Target, an RNA polymerase sigma factor 70 region 4 type 2 domain-containing protein from Fimbriiglobus ruber: MILDSTAARDDLLTRLESEFDREMFDMAVANIRLRVDPETWEAFRLTAIDGLSGAEAAVRIGMKVSAVYVNRGRVQKMLQDEVQRMDGPPDAGDES

Starting antibody Fv: VH: QVQLQESGPGLVKPSETLSLTCTVSGSSISDYVFHWVRQPPGKGLEGLGVIWPLGSTNYNSALMSRVTISKDNSKSQVSLKMSSLTAADTAVYYCARLEDGPALDVWGQGTTVTVSS VL: DIQMTQSPSSLSASLGDRVTISCSASQGISKLLNWYQQKPDGTVKLLIYYASKLLSGVPSRFSGSGSGTDYTLTISSLQPEDIATYYCQQISENSTTFGGGTKLEIK

The two are predicted to dock like this:
């Protein structure tokens, strides 16, 4: 859960890394990059990985600050879901 | 059930522009990633490019000057244009959708394009 | 760019044989590799993603393994419906890169 409108290192990202091995996390990151538009990924990368504020990232990408936070949150949820899918039984989260 | 169907001309002349359409039934396309992949006769699969939900694209570096991928969400269509055709562009052309995983799990049946004088 | 080398390019085997197909990447791809089956009629289906995860509905005789640069698809006991061409795909980059394919035939 992330409520921070500006970002140094993302606390949710840190918790995901500590709960799962690094290889699994790297695989989830690569998968999510395949599924999201490049600018959506950049919103997450610049804030959650590189530690820029939402305002700084917004300027670099050319999107509204509110969109940066929406896109960051979307990517974070996709990462959490994907890590859980890889860690659970085969096809967990695939059905229903 | 989601189905992808490629359509377009079967025979095209060199130097012309190929236009193919992938029509998607059983699902909207707005939230999904689509790829175009081709297969020349007797050869392997070659990725051509990708289009993301918001319309961003990325293309095979060997072909990027000649390839354009676009989509029309309201018609559930993903399109491929390839300019300056040569005989080397003769192939079966597929569209495919990236599902919830990291892989292309829904494919069209393919459409054959022959580039010949 | 990551190059994918798939071997062998063709393979003949008897029903019931254990079949192994290899895929090698020019650099480490951290198990970001998929396997596809293309039937003789041209139909392409996903078999395995993340190097070793079987897609729901794929027979358990199919398995994938590997890490780093070297990956393997195995069919533990070849069945008639397994006659196809198999492709690996790396997903470590934005662009799609497939191996050259392995055509599997019955002796």
């Amino acid at each position: 859960m992330i409520l921070d409108s500006t970002a140094a290192r993302d606390d949710l990202l840190t918790r995901l890394e500590s709960e799962f091995d690094r290889e699994m996390f790297d695989m989830a990151v690569a998968n999510i990059r395949l599924r999201v538009d490049p600018e959506t990924w950049e919103a997450f990368r610049l804030t959650a990985i590189d530690g820029l504020s939402g305002a700084e990232a917004a300027v670099r990408i050319g999107m509204k600050v509110s969109a940066v936070y929406v896109n960051r949150g979307r990517v974070q949820k996709m990462l959490q879901d994907e890590v859980q899918r890889m860690d659970g039984p085969p096809d967990a989260g695939d059905e229903s | 059930q989601v189905q992808l169907q490629e359509s377009g001309p079967g025979l095209v002349k060199p130097s012309e522009t190929l236009s193919l359409t992938c029509t998607v039934s059983g699902s909207s396309i707005s939230d999904y990633v689509f790829h175009w992949v081709r297969q020349p006769p007797g050869k392997g699969l070659e990725g051509l490019g990708v289009i993301w939900p918001l319309g961003s694209t990325n293309y095979n570096s060997a072909l990027m000057s000649r390839v354009t991928i676009s989509k029309d969400n309201s018609k559930s269509q993903v399109s491929l244009k390839m300019s300056s055709l040569t005989a080397a562009d003769t192939a079966v052309y597929y569209c495919a959708r990236l599902e919830d995983g990291p892989a292309l799990d829904v494919w069209g049946q393919g459409t054959t394009v022959t580039v010949s004088s | 760019d990551i190059q994918m080398t798939q071997s062998p390019s063709s393979l003949s085997a008897s029903l019931g044989d254990r079949v192994t197909i290899s895929c090698s990447a020019s650099q480490g791809i951290s198990k970001l590799l998929n396997w596809y089956q293309q039937k003789p009629d041209g139909t392409v289906k996903l078999l395995i993603y993340y190097a070793s995860k079987l897609l729901s509905g794929v027979p358990s005789r199919f398995s994938g393994s590997g890490s780093g640069t070297d990956y393997t698809l195995t069919i533990s006991s070849l069945q008639p419906e397994d006659i196809a061409t198999y492709y690996c795909q790396q997903i470590s980059e934005n662009s799609t890169t497939f191996g050259g394919g392995t055509k599997l035939e019955i002796k």

The site centred on a helical stretch of the target from E23 to R35, the V36–D37 loop and the helix beginning at P38, with R74, E82 and R85 nearby. In the starting design, VH CDR-H2 met the loop, CDR-H3 lay against N31, L34 and R35, and VL reached E23, M27, A30, L34 and the region around R85.

Binder residues are marked VH or VL and numbered sequentially along each chain; unmarked residues belong to the target. Each variant was compared with its parent, the best design up to that point. Every structure and binding effect described here was computed, not measured.

## Variant 1: VH W52M

VH W52, in CDR-H2, rested against V36, D37 and P38 and hydrogen-bonded to the backbone of L34 and V36. Think of its replacement by methionine as a large downgrade to predicted binding. The variant could not be placed reliably on the target, so its contacts were unknown. A flexible side chain may have been a poor substitute for a flat ring.

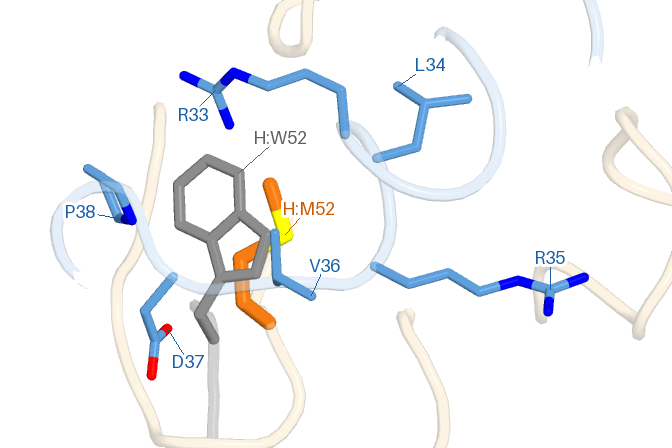
VH W52M beside target residues R33 to P38, with the old side chain gray, the new one orange and the target's residues blue. Here and below, any dashes link polar atoms that lie close in one sampled model; the discussion ignores those that don't recur across predictions.

## Variant 2: VH W52Y

The same loop-contacting tryptophan became tyrosine. In this variant, the modelled bond with the target was much stronger than in the parent, and the edit was carried forward. Tyrosine still covered V36, D37 and P38, though without the tryptophan's hydrogen bonds. VH G55 gained a backbone hydrogen bond to D37, while VH S56 lost contact with P38. The smaller ring probably preserved the packing while letting CDR-H2 settle around D37.

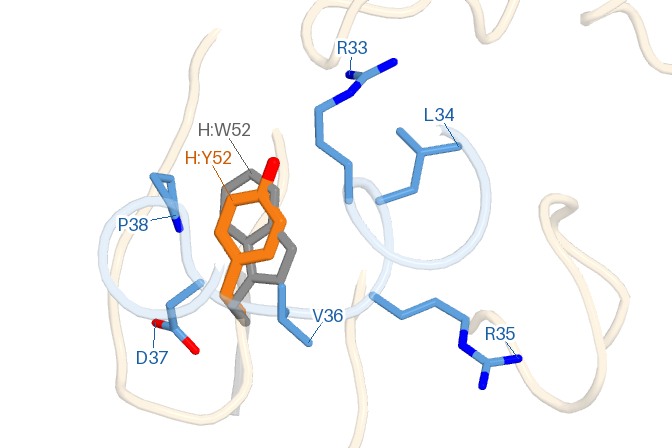
VH W52Y beside target residues R33 to P38.

## Variant 3: VH P53Y and VL I91S

VH P53 only grazed R35 and D37, while VL I91, in CDR-L3, packed against L34. The computed binding call for tyrosine and serine in their places was a large loss. VH Y53 reached R35, V36 and M78 and made a backbone hydrogen bond to D37, but VL S91 scarcely met L34. Among other changes, VL S92 and VL N94 lost hydrogen bonds to R33. Removing either the rigid proline or the hydrophobic isoleucine could have contributed.

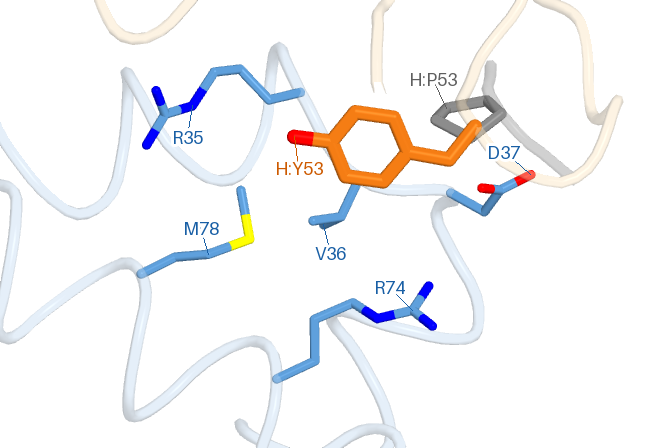
VH P53Y with target R35, V36, D37, R74 and M78.

## Variant 4: VH G55N

VH G55, whose backbone bonded to D37, became asparagine. Think of this as a neutral edit for predicted binding; it was not kept. VH N55 only brushed D37, suggesting that this single hydrogen bond was dispensable.

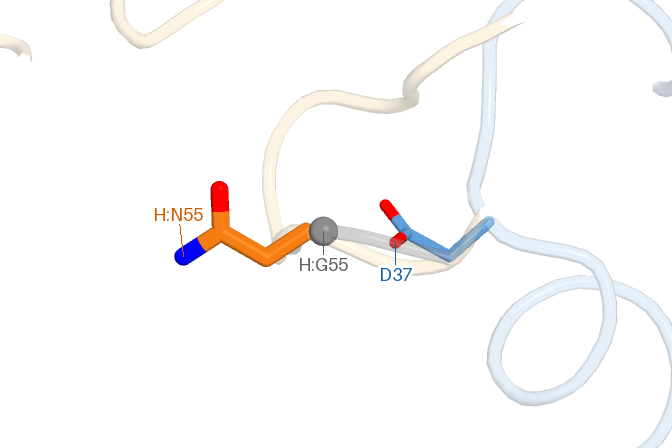
VH G55N with target D37.

## Variant 5: VH D100E

VH D100, in CDR-H3, made a backbone hydrogen bond with R35, and glutamate lengthened its side chain by one carbon. Binding was predicted to be about as strong as in the parent, which stayed. VH E100 had only marginal contact with R35, but keeping a negative charge near the arginine may have sufficed.

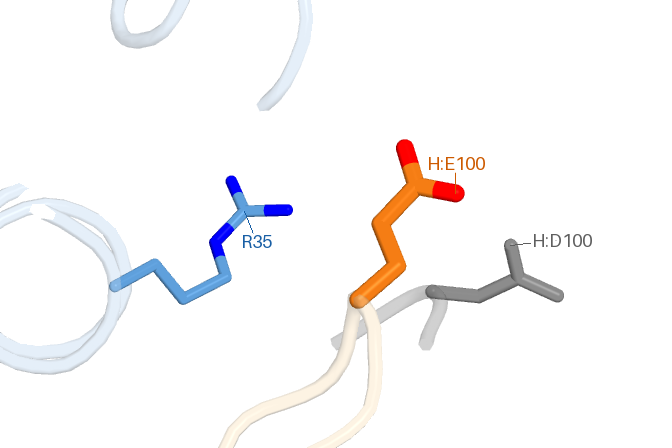
VH D100E with target R35.

## Variant 6: VL N94L

Leucine replaced VL N94, a CDR-L3 residue hydrogen-bonded to R33. The computed binding call was essentially no change, and the parent stood. Leucine lay against R33 and L34, while hydrogen bonds from VL Y50 to M27 and from VL S92 to R33 disappeared. New packing perhaps offset the lost polar contacts.

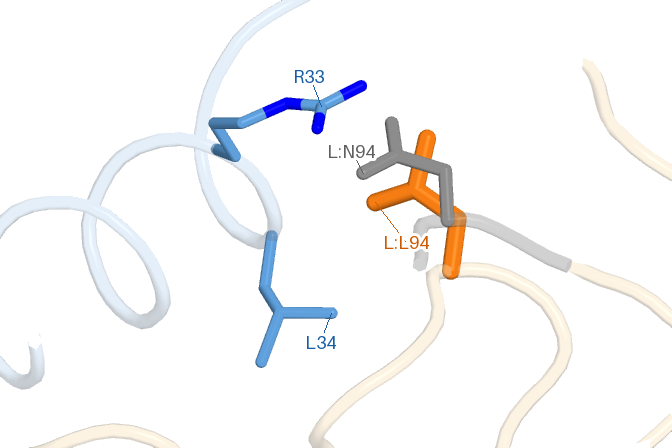
VL N94L with target R33 and L34.

## Variant 7: VH Y52D

Aspartate replaced the VH Y52 ring that covered V36, D37 and P38. Think of this edit as a large downgrade to expected binding. No dependable bound arrangement emerged. Aspartate might have repelled D37, but methionine had also fared badly here, so the missing aromatic ring was the likelier common cause.

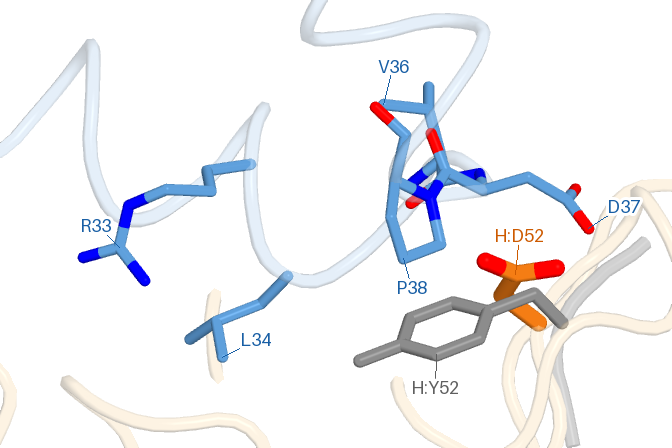
VH Y52D laid onto the parent's pose, with target R33, L34, V36, D37 and P38.

## Variant 8: VL N94E

VL N94, still hydrogen-bonded to R33 in the parent, became glutamate. In this variant, the predicted bond with the target was weaker. Glutamate formed a salt bridge with R33, and the same VL Y50 and VL S92 hydrogen bonds vanished as with leucine. Those losses alone therefore could not explain the result. Possibly the salt bridge, which required stripping water from two charges, compensated less well than leucine's packing.

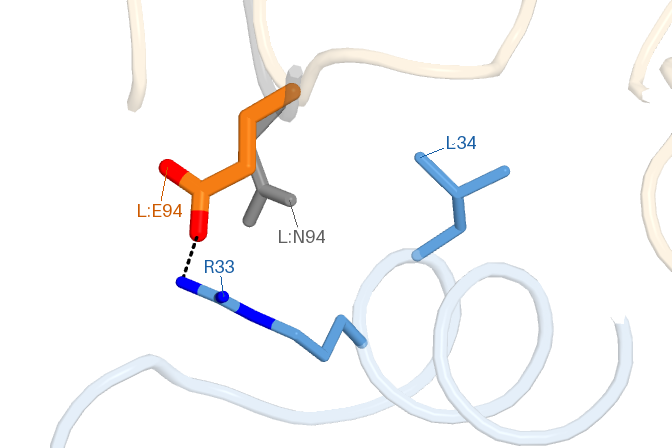
VL N94E with target R33 and L34.

## Variant 9: VH G101Y and VL N94P

Tyrosine replaced VH G101, which skimmed N31, R35 and R85, and proline replaced VL N94, the partner of R33. The computed binding call was a gain, and both edits entered the parent.

VH Y101 hardly reached N31, and VL P94 had no consistent target contact, but the Fv shifted on the target. VH D100 gained a backbone hydrogen bond with N31, and VL K53 met M27. Packing was lost between VH P102 and N31, VL K31 and E23, and VL L32 and M27. The benefit may have come from reshaped loops, though neither edit could be credited alone.

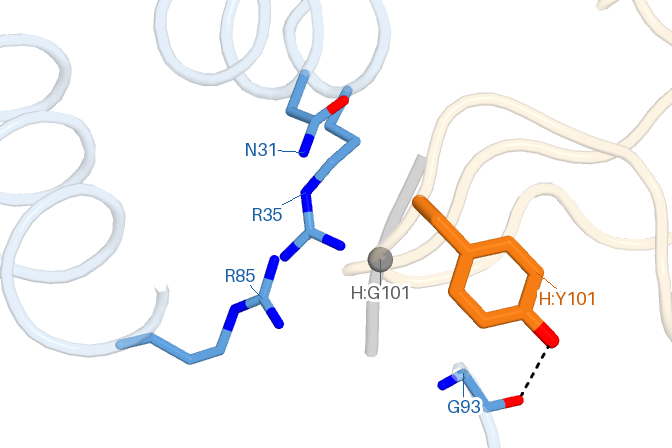
VH G101Y with target N31, R35, R85 and G93.

## Variant 10: VL L32F and VL L55V

VL L32, in CDR-L1, sat against A30, whereas VL L55, in CDR-L2, had no lasting target contact. Think of the paired change to phenylalanine and valine as a downgrade to predicted binding. VL F32 still met A30 and VL V55 remained uninvolved, so the contacts did not explain the loss.

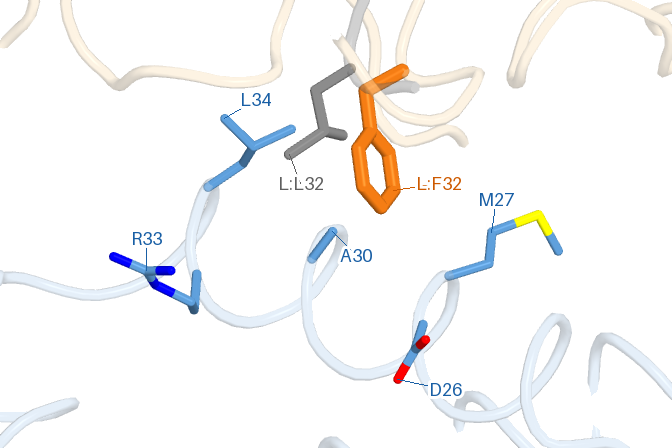
VL L32F with target D26, M27, A30, R33 and L34.

## Variant 11: VH G55M and VL S92N

VH G55 and VL S92 made backbone hydrogen bonds to D37 and R33, respectively. With methionine and asparagine in their places, modelled binding was about as strong as in the parent, and neither edit was kept. Both bonds survived, as might be expected of backbone contacts. VL N92 added another hydrogen bond to R33 without evident benefit.

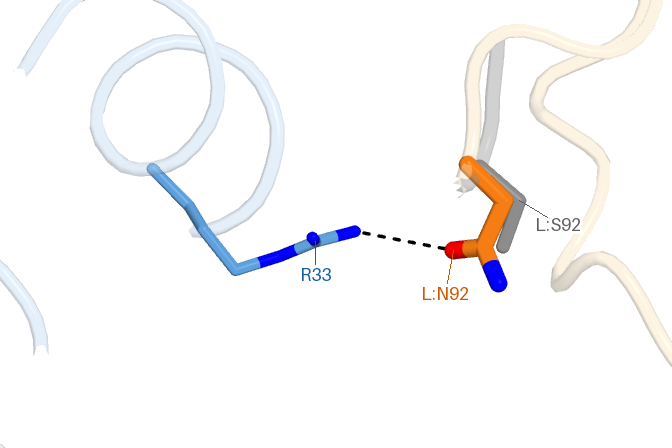
VL S92N with target R33.

## Variant 12: VH L54F

Phenylalanine replaced VH L54, which both packed against D37 and made a backbone hydrogen bond to it. The computed binding call was a large loss. The ring lay against R74 instead, VH G55 and VH S56 also lost their backbone bonds to D37, and VH L98 came away from R35. The bulkier side chain apparently pulled CDR-H2 out of its arrangement around D37.

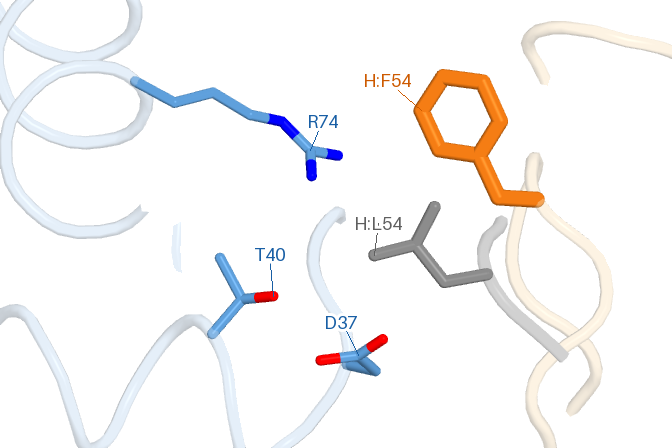
VH L54F with target D37, T40 and R74.

## Variant 13: VH P53Y

VH P53, in faint contact with R35 and D37, became tyrosine, this time alone. Think of it as a large downgrade to predicted binding. VH Y53 packed against R35, V36 and R74 and hydrogen-bonded with R35 and D37. The Fv shifted, gaining contacts at VH P102 and VL K31 but losing those of VL K53 with M27 and VL S92 with R33. Proline probably maintained a loop shape worth more than the added contacts.

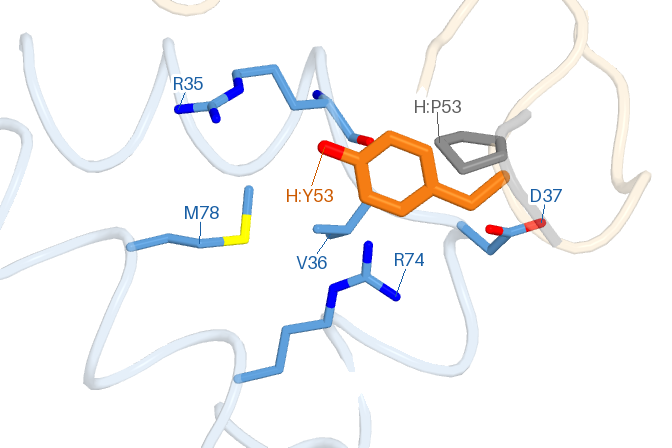
VH P53Y with target R35, V36, D37, R74 and M78.

## Variant 14: VH N58G

VH N58, in CDR-H2, had no persistent target contact and became glycine. The expected bond with the target was about as strong as in the parent, which was retained. Glycine likewise made no regular contact, and VL I91 lost its packing against L34. The asparagine side chain seemed to contribute little.

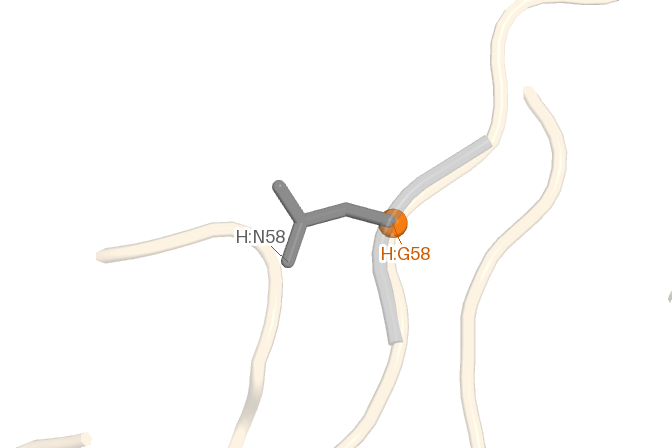
VH N58G, with no target residue close enough to be drawn.

## Variant 15: VL I91M

Methionine replaced VL I91, which rested on L34. The computed binding call was essentially no change, and the edit was not kept. VL M91 only grazed L34, while VH Y101 gained a backbone hydrogen bond with R35 and VH P102 met N31. These CDR-H3 contacts may have balanced the looser packing.

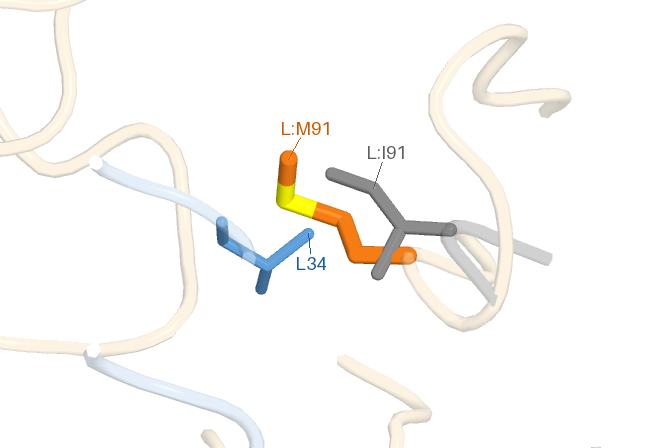
VL I91M with target L34.

## The resulting design

The best design carried VH W52Y, VH G101Y and VL N94P, and was predicted to bind far better than the start, with a confidently modelled interface.

Final sequence: VH: QVQLQESGPGLVKPSETLSLTCTVSGSSISDYVFHWVRQPPGKGLEGLGVIYPLGSTNYNSALMSRVTISKDNSKSQVSLKMSSLTAADTAVYYCARLEDYPALDVWGQGTTVTVSS VL: DIQMTQSPSSLSASLGDRVTISCSASQGISKLLNWYQQKPDGTVKLLIYYASKLLSGVPSRFSGSGSGTDYTLTISSLQPEDIATYYCQQISEPSTTFGGGTKLEIK

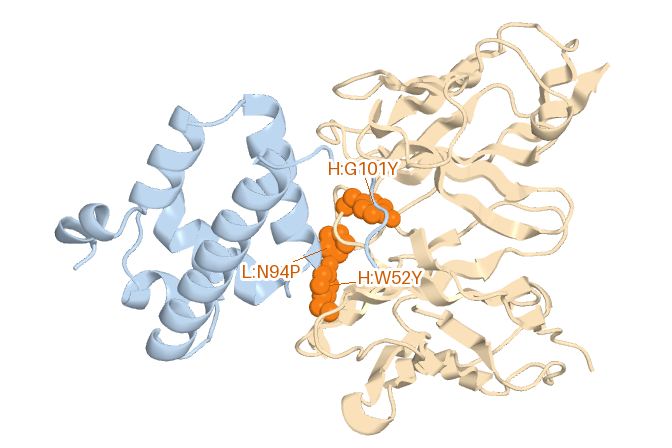
The whole final complex, with the target pale blue, the binder pale orange and the side chains that differ from the start as orange spheres.

The predictions favored a binder that held the target's V36–P38 segment with CDR-H2. That meant an aromatic ring at VH 52, preferably tyrosine, followed by VH P53 and VH L54, with the backbone of VH 54 to 56 bonding to D37. Along the helix, hydrophobic VH V33, VH L98, VL L32 and VL I91 together covered A30, L34 and R35, while VL Y50 and VL K53 lay against M27. Acidic VH D100 paired with R35, basic VL K31 paired with E23, and VL S92 made a backbone hydrogen bond to R33. VH Y101 and VL P94 were favored as a pair, despite little direct contact.

The edits tried at VH 55, VH 58, VH 100 and VL 92 were tolerated, as was methionine at VL 91. The predictions disfavored methionine or aspartate at VH 52, aromatic bulk at VH 53 or VH 54, glutamate at VL 94, and VL L32F combined with VL L55V. Overall, they favored preserving the fit around D37 over simply adding contacts.